# Reading a minibinder interface on phosphohistidine phosphatase

The target is the 14 kDa phosphohistidine phosphatase of a bdelloid rotifer.

Target sequence: MSPTATEHCRKRRNSLELLQYAKRFQEKYILHQFWIDLTMSRKIREISEVPDVDIGEAGCFKYILIEVRDCEKNYGKSKFVVRGDAACAYHADVLDIMESQIDSTKLVLDCKGGGRIRVDPKIRTISVYGYSMGFGRADHEKTVEILKKKYPEWTIEITDEEY

Starting binder, a helical miniprotein of 84 residues: MTDEELADFVAEIFARLFRKRDEVPQAELERQGREEVAALLGESEEEVEPYVEAFRRYLAIPDLTTSELGDLMEQAALELLAAR

Structure prediction before any mutation:
């Protein structure tokens, strides 16, 4: 005997199913809140805690040069940092990731332009070039100076590639 | 410049503007977008209005990420460039 069209009507949920649903929802909500709280407690609040370089280990990707300043600005405290991420399609995405890592009540980010970085670990070479249409061309010489501190034995150069 | 490269640049412009959506009035974001796309393409502000119209439409989508906005604008730009 085959089901008829009337068997496609939704079934009413009983009290036990509703209780089980509510418990699973509550557990999911609690875990979600814990993850949010843990993420918030990890935000960087001091300039000295901001890594100078965070870029992909290999390949070609968009990068930005960011000036990090103390939000309460006390006599020019700041530093420049380099960020690049192969998962980011746009320079603005790279900035959004950086903003998610800092406490905006303590630190201000000022994007000073961008470009591209190519990292070839097989020959220990980093190439810096190009520009961001949205943020402008970064001071690639400053980027190279910063990268040399993290990769002191690598070849780090600015190349003539336009984009 | 290829249409693909131009579409990436259009997406970069609007992704940057989108980040400021909670700080800058929408009319000013649209004005900046119109100016920058016109300069990029070498077209009048009237001719680039369809790019701004796409941006306006996508701004209305709740909970859109910068990357999602960029992807939408890149696709819209590819279609608009192909139609010129």
């Amino acid at each position: 005997m085959s089901p008829t069209a009337t068997e496609h009507c939704r079934k009413r949920r009983n009290s036990l199913e509703l209780l089980q649903y509510a418990k699973r929802f509550q557990e999911k909500y609690i875990l979600h809140q814990f993850w949010i709280d843990l993420t918030m407690s990890r935000k960087i609040r001091e300039i000295s805690e901001v890594p100078d370089v965070d870029i992909g280990e290999a390949g070609c990707f968009k990068y930005i040069l960011i000036e990090v300043r103390d939000c309460e600005k006390n006599y020019g405290k700041s530093k420049f940092v380099v960020r690049g991420d192969a998962a980011c399609a746009y320079h603005a995405d790279v900035l959004d990731i950086m903003e998610s890592q800092i406490d905006s009540t303590k630190l201000v980010l000022d994007c000073k332009g961008g470009g591209r970085i190519r990292v070839d670990p097989k020959i220990r070479t980093i190439s810096v070039y190009g520009y961001s249409m949205g943020f402008g061309r970064a001071d690639h010489e400053k980027t190279v100076e910063i990268l040399k501190k993290k990769y002191p034995e690598w070849t780090i150069e600015i190349t003539d590639e336009e984009y | 410049m290829t249409d693909e490269e131009l579409a990436d640049f259009v997406a970069e412009i609007f992704a940057r503007l989108f980040r400021k959506r909670d700080e800058v009035p929408q009319a000013e974001l649209e004005r900046q977008g119109r100016e920058e796309v016109a300069a990029l393409l070498g077209e009048s502000e009237e001719e680039v209005e369809p790019y701004v119209e796409a941006f306006r439409r996508y701004l209305a989508i709740p909970d859109l990420t910068t990357s999602e906005l960029g992807d939408l604008m890149e696709q819209a730009a590819l279609e608009l460039l192909a139609a010129r």

The target site combines basic Lys62, loops bearing Tyr90, Tyr131 to Phe135 and Tyr163, and a helix running from His91 to acidic Asp96 and Glu99. The binder meets it with helices 1 and 4.

All structures and binding outcomes here come from computation, not measurement. Each mutant is made from and compared with the parent sequence, the best design so far.

## F9L+E12S+R19S

What happens when three side chains on binder helix 1 shrink together?

Result: Predicted binding is greatly reduced, and no reliable complex emerges. In the parent, Phe9 rests against target Tyr131, Met133 and Tyr163, Glu12 pairs with target Lys62, and Arg19 with target Asp96 and Glu99. Serines cannot make those salt bridges, though no single replacement can be blamed.

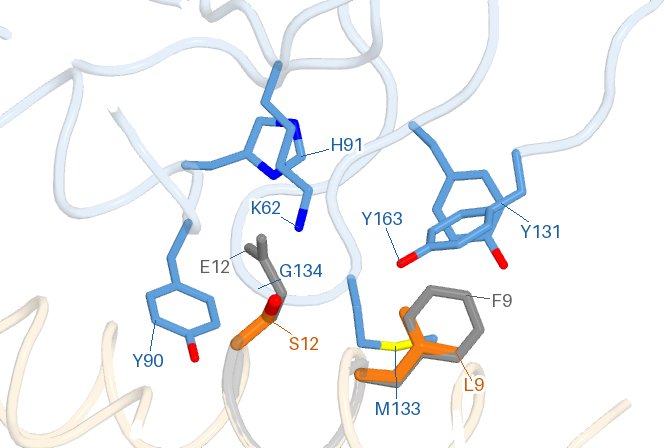
E12S and F9L on the parent pose near target Lys62, His91 and Met133, with old side chains gray, new ones orange and target residues blue. Each close-up shows one of several predicted models, with close polar atoms joined by dashes; a bond that most other predictions lack is treated as absent in the text.

## A11V+R16I+D71L

Would a more hydrophobic binder face help?

Result: It is expected to hurt badly, and the binder's placement becomes uncertain. Binder Arg16 had hydrogen-bonded to the backbone of target Gly134, while binder Ala11 and Asp71 met target Tyr90. Lost polar bonds or added bulk could be responsible.

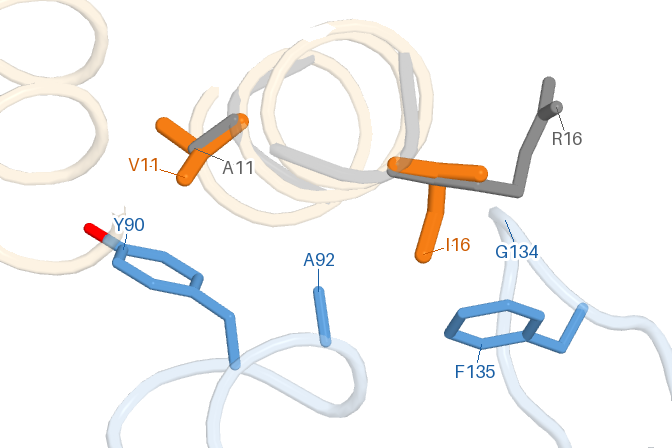
R16I and A11V on the parent pose, beside target Tyr90, Gly134 and Phe135.

## D8T

Can threonine stand in for aspartate on helix 1?

Result: Predicted binding falls sharply, with no dependable pose. Binder Asp8 made a salt bridge to target Lys62 and a hydrogen bond to target Tyr163. Threonine is polar but neutral, suggesting that the carboxylate matters.

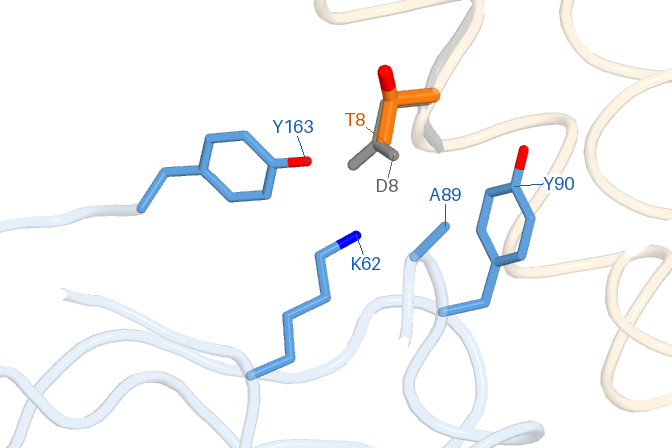
D8T on the parent pose, near target Lys62 and Tyr163.

## F9L+E12N+R19K

How do leucine, asparagine and lysine fare along helix 1?

Result: Predicted binding is again much reduced, and the pose is unresolved. Lysine preserves the charge facing target Asp96 and Glu99, but asparagine removes the one facing target Lys62, and leucine removes a ring. Their effects cannot be separated.

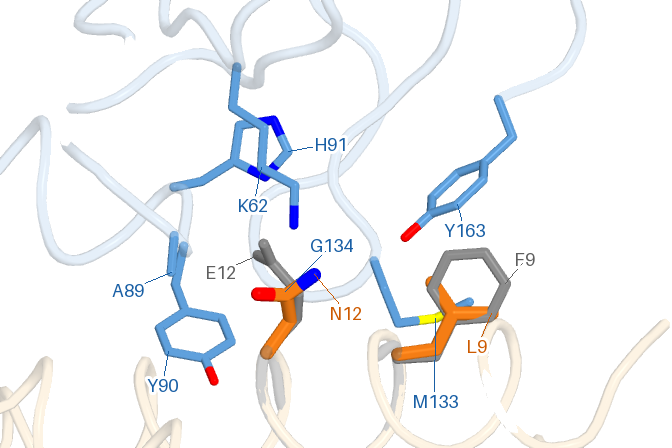
E12N and F9L on the parent pose, facing target Lys62, His91 and Met133.

## F9N

What if that helix 1 ring becomes a small amide?

Result: Predicted binding is greatly improved. Where Phe9 offered only packing, Asn9 hydrogen-bonds to target Tyr131 and still touches target Met133. Binder Glu5 now reaches target Tyr163, and binder Asp8 gains a salt bridge to target Arg116, so the smaller residue may let the helix settle better. F9N is carried forward.

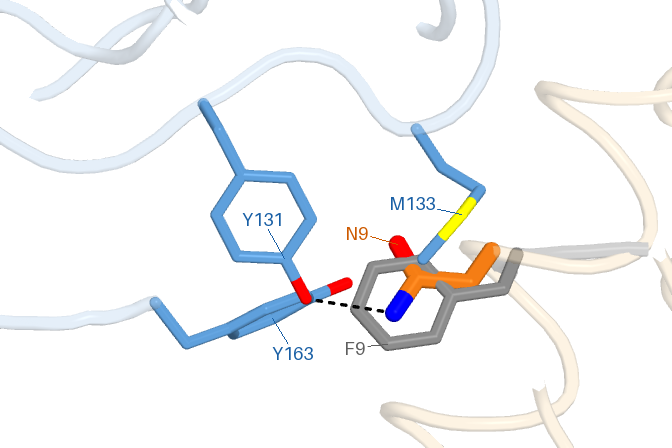
F9N among target Tyr131, Met133 and Tyr163.

## E12M

Could methionine, similar in length, replace this helix 1 glutamate?

Result: A large loss of binding is predicted, with no trustworthy placement. Binder Glu12 paired with target Lys62 and hydrogen-bonded to both the backbone and side chain of target His91. Methionine can pack, but cannot reproduce that polar network.

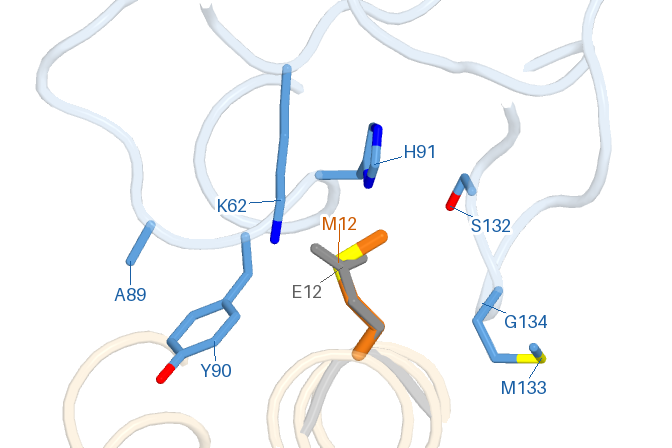
E12M on the parent pose, near target Lys62, Tyr90 and His91.

## E46A

Does removing a charge from helix 3 matter?

Result: Predicted binding is essentially unchanged. Neither residue makes lasting contact with the target. Binder Glu12 loses some packing against target Lys62 without evident cost, and the parent sequence stays.

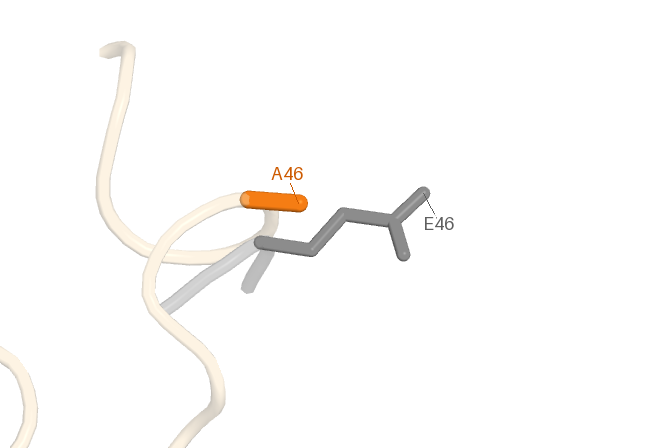
E46A, with no target residue close enough to draw.

## A11M

What does a longer side chain do at position 11 of helix 1?

Result: It is expected to hurt severely, and no convincing complex forms. Binder Ala11 lay against target Tyr90, where there may be room for little more than a methyl group.

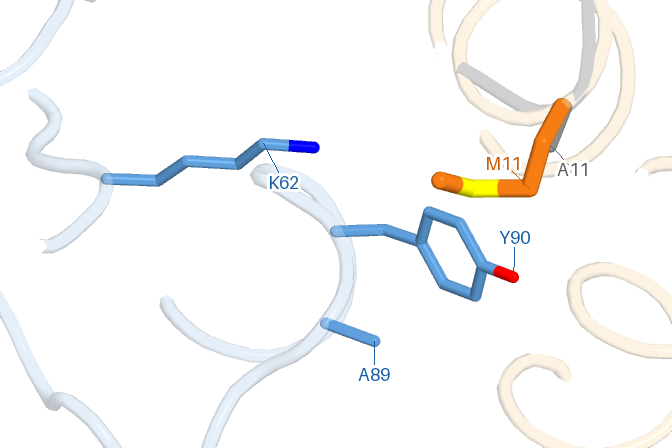
A11M on the parent pose, beside target Ala89 and Tyr90.

## K20E

What follows from reversing a charge on helix 1?

Result: Predicted binding is improved, and K20E joins the parent sequence. Neither lysine nor glutamate engages the target consistently here, so the contacts do not explain the gain.

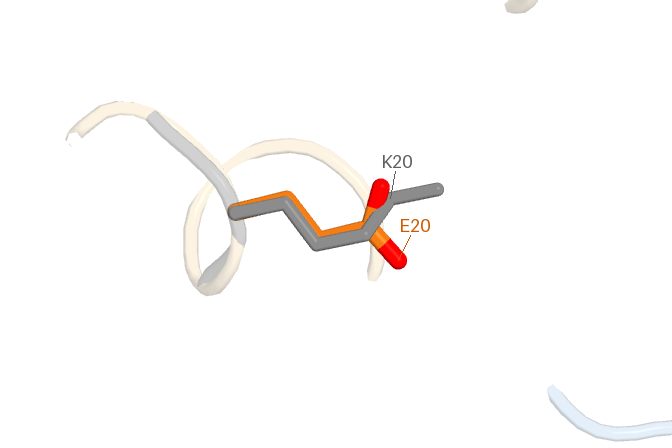
K20E, with no target residue near enough to show.

## G70S

How does serine compare with glycine on helix 4?

Result: Predicted binding drops steeply, leaving the pose in doubt. Binder Gly70 made a backbone hydrogen bond to target Tyr90, a close approach that even a small side chain may obstruct.

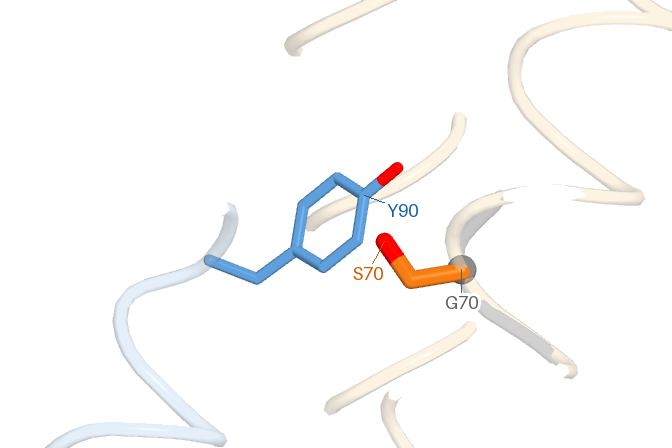
G70S on the parent pose, next to target Tyr90.

## A39R+L69F+E74K

Suppose helix 2 gains an arginine, and helix 4 a phenylalanine and a lysine?

Result: Together they are expected to help, and all three are kept. Binder positions 39 and 69 have no stable target contact, and Lys74 only grazes target Tyr90, to which Glu74 hydrogen-bonded. However, binder Thr66 gains packing against target Ala92, and binder Ser67 recovers a backbone hydrogen bond to target Asp93. Helix 4 may sit better, but no one replacement earns the credit.

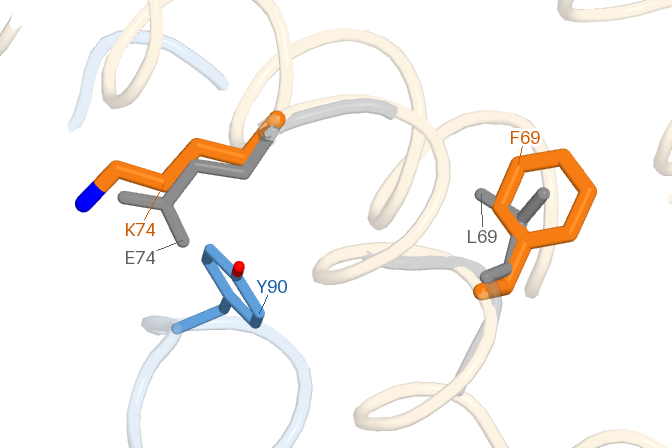
E74K and L69F with target Tyr90.

## E5R+A11E+A15K

What do three charged replacements do to helix 1?

Result: They greatly reduce predicted binding, and no clear docking remains. Binder Glu5 had leaned on target Tyr163, Ala11 on target Tyr90, and Ala15 had brushed target Tyr90 and Ala92. Crowding at position 11 would agree with A11M, though the others may contribute.

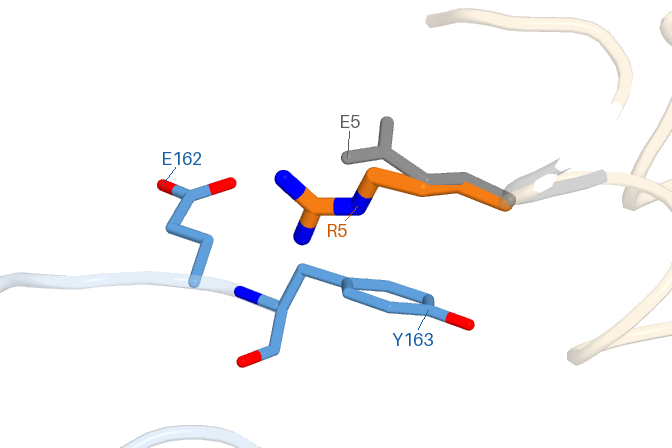
E5R on the parent pose, near target Glu162 and Tyr163.

## N9Q+T66S+A76K

How about two conservative replacements and a new lysine on helix 4?

Result: Predicted binding is far weaker. Binder Gln9 keeps the bond to target Tyr131 and adds packing with target Tyr163. Binder Ser66 still bonds to target Asp96 but loses touch with target Ala92, while binder Lys76 finds no regular partner. These modest changes do not readily explain so large a loss.

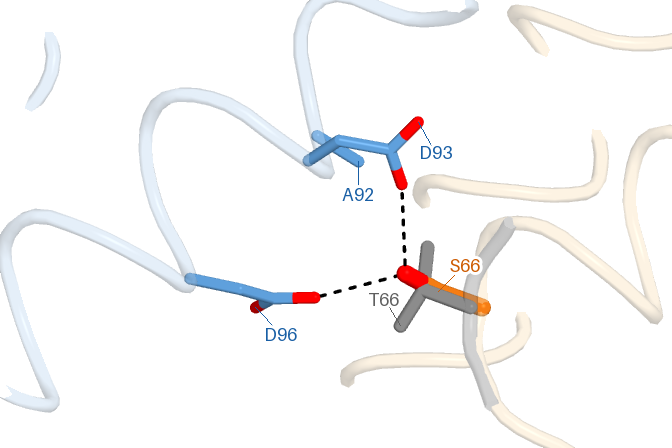
T66S beside target Ala92, Asp93 and Asp96.

## E12H

Can histidine, another hydrogen-bonding residue, serve at position 12?

Result: Predicted binding is heavily reduced, without a credible pose. Like methionine, histidine lacks the negative charge that met target Lys62, and its ring probably cannot copy glutamate's bonds to target His91.

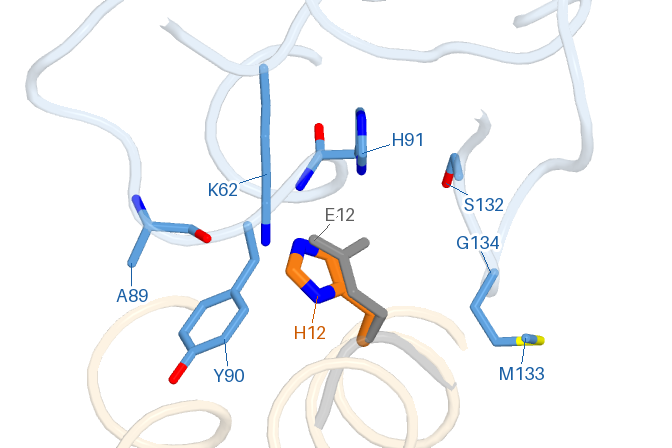
E12H on the parent pose, near target Lys62, Tyr90 and His91.

## N9E

What if position 9 becomes longer and acidic?

Result: This is expected to hurt considerably. Binder Glu9 still touches target Met133, but hydrogen-bonds to target Tyr163 instead of Tyr131. A short, neutral amide seems to fit better.

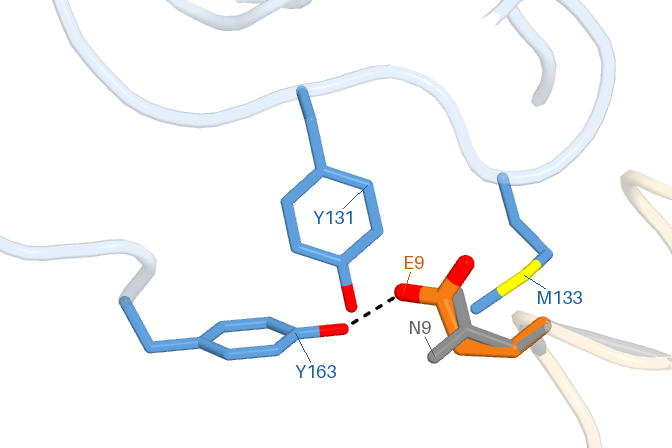
N9E with target Tyr131, Met133 and Tyr163, the old binder overlaid on the new pose.

## I13Y

Does an aromatic ring at position 13 of helix 1 change anything?

Result: Predicted binding stays about level, so Ile13 remains. Both residues rest against target Met133. Binder Glu36 gains contact with that methionine while binder Thr66 loses target Ala92, changes that may offset each other.

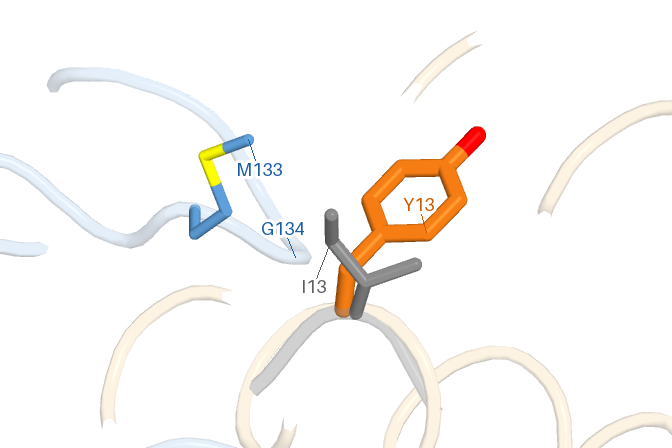
I13Y beside target Met133 and Gly134.

## The final design and what the target wants

The best design carries F9N+K20E+A39R+L69F+E74K. Its predicted binding is far better than the start's, and its interface is modelled with confidence.

Final sequence: MTDEELADNVAEIFARLFRERDEVPQAELERQGREEVARLLGESEEEVEPYVEAFRRYLAIPDLTTSEFGDLMKQAALELLAAR

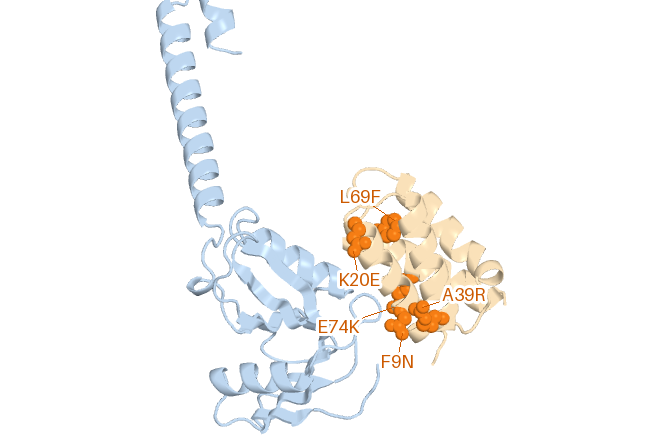
The final complex, target pale blue and binder pale orange, with side chains that differ from the start as orange spheres.

On binder helix 1, the predictions favor carboxylates at 8 and 12 facing target Lys62, with Glu12 also bonding to target His91. They favor asparagine at 9 for target Tyr131 and alanine at 11 against target Tyr90, while position 13 accepts isoleucine or tyrosine against target Met133. Binder Arg16 reaches target Gly134, and binder Arg19 the target's acidic helix, although neither was replaced alone.

On helix 4, they favor glycine at 70, with Thr66, Ser67 and Asp71 supplying further hydrogen bonds. K20E and the combined A39R+L69F+E74K are also favored, for less clear reasons. They argue against neutralizing binder positions 8 or 12, enlarging 11 or 70, or placing glutamate at 9.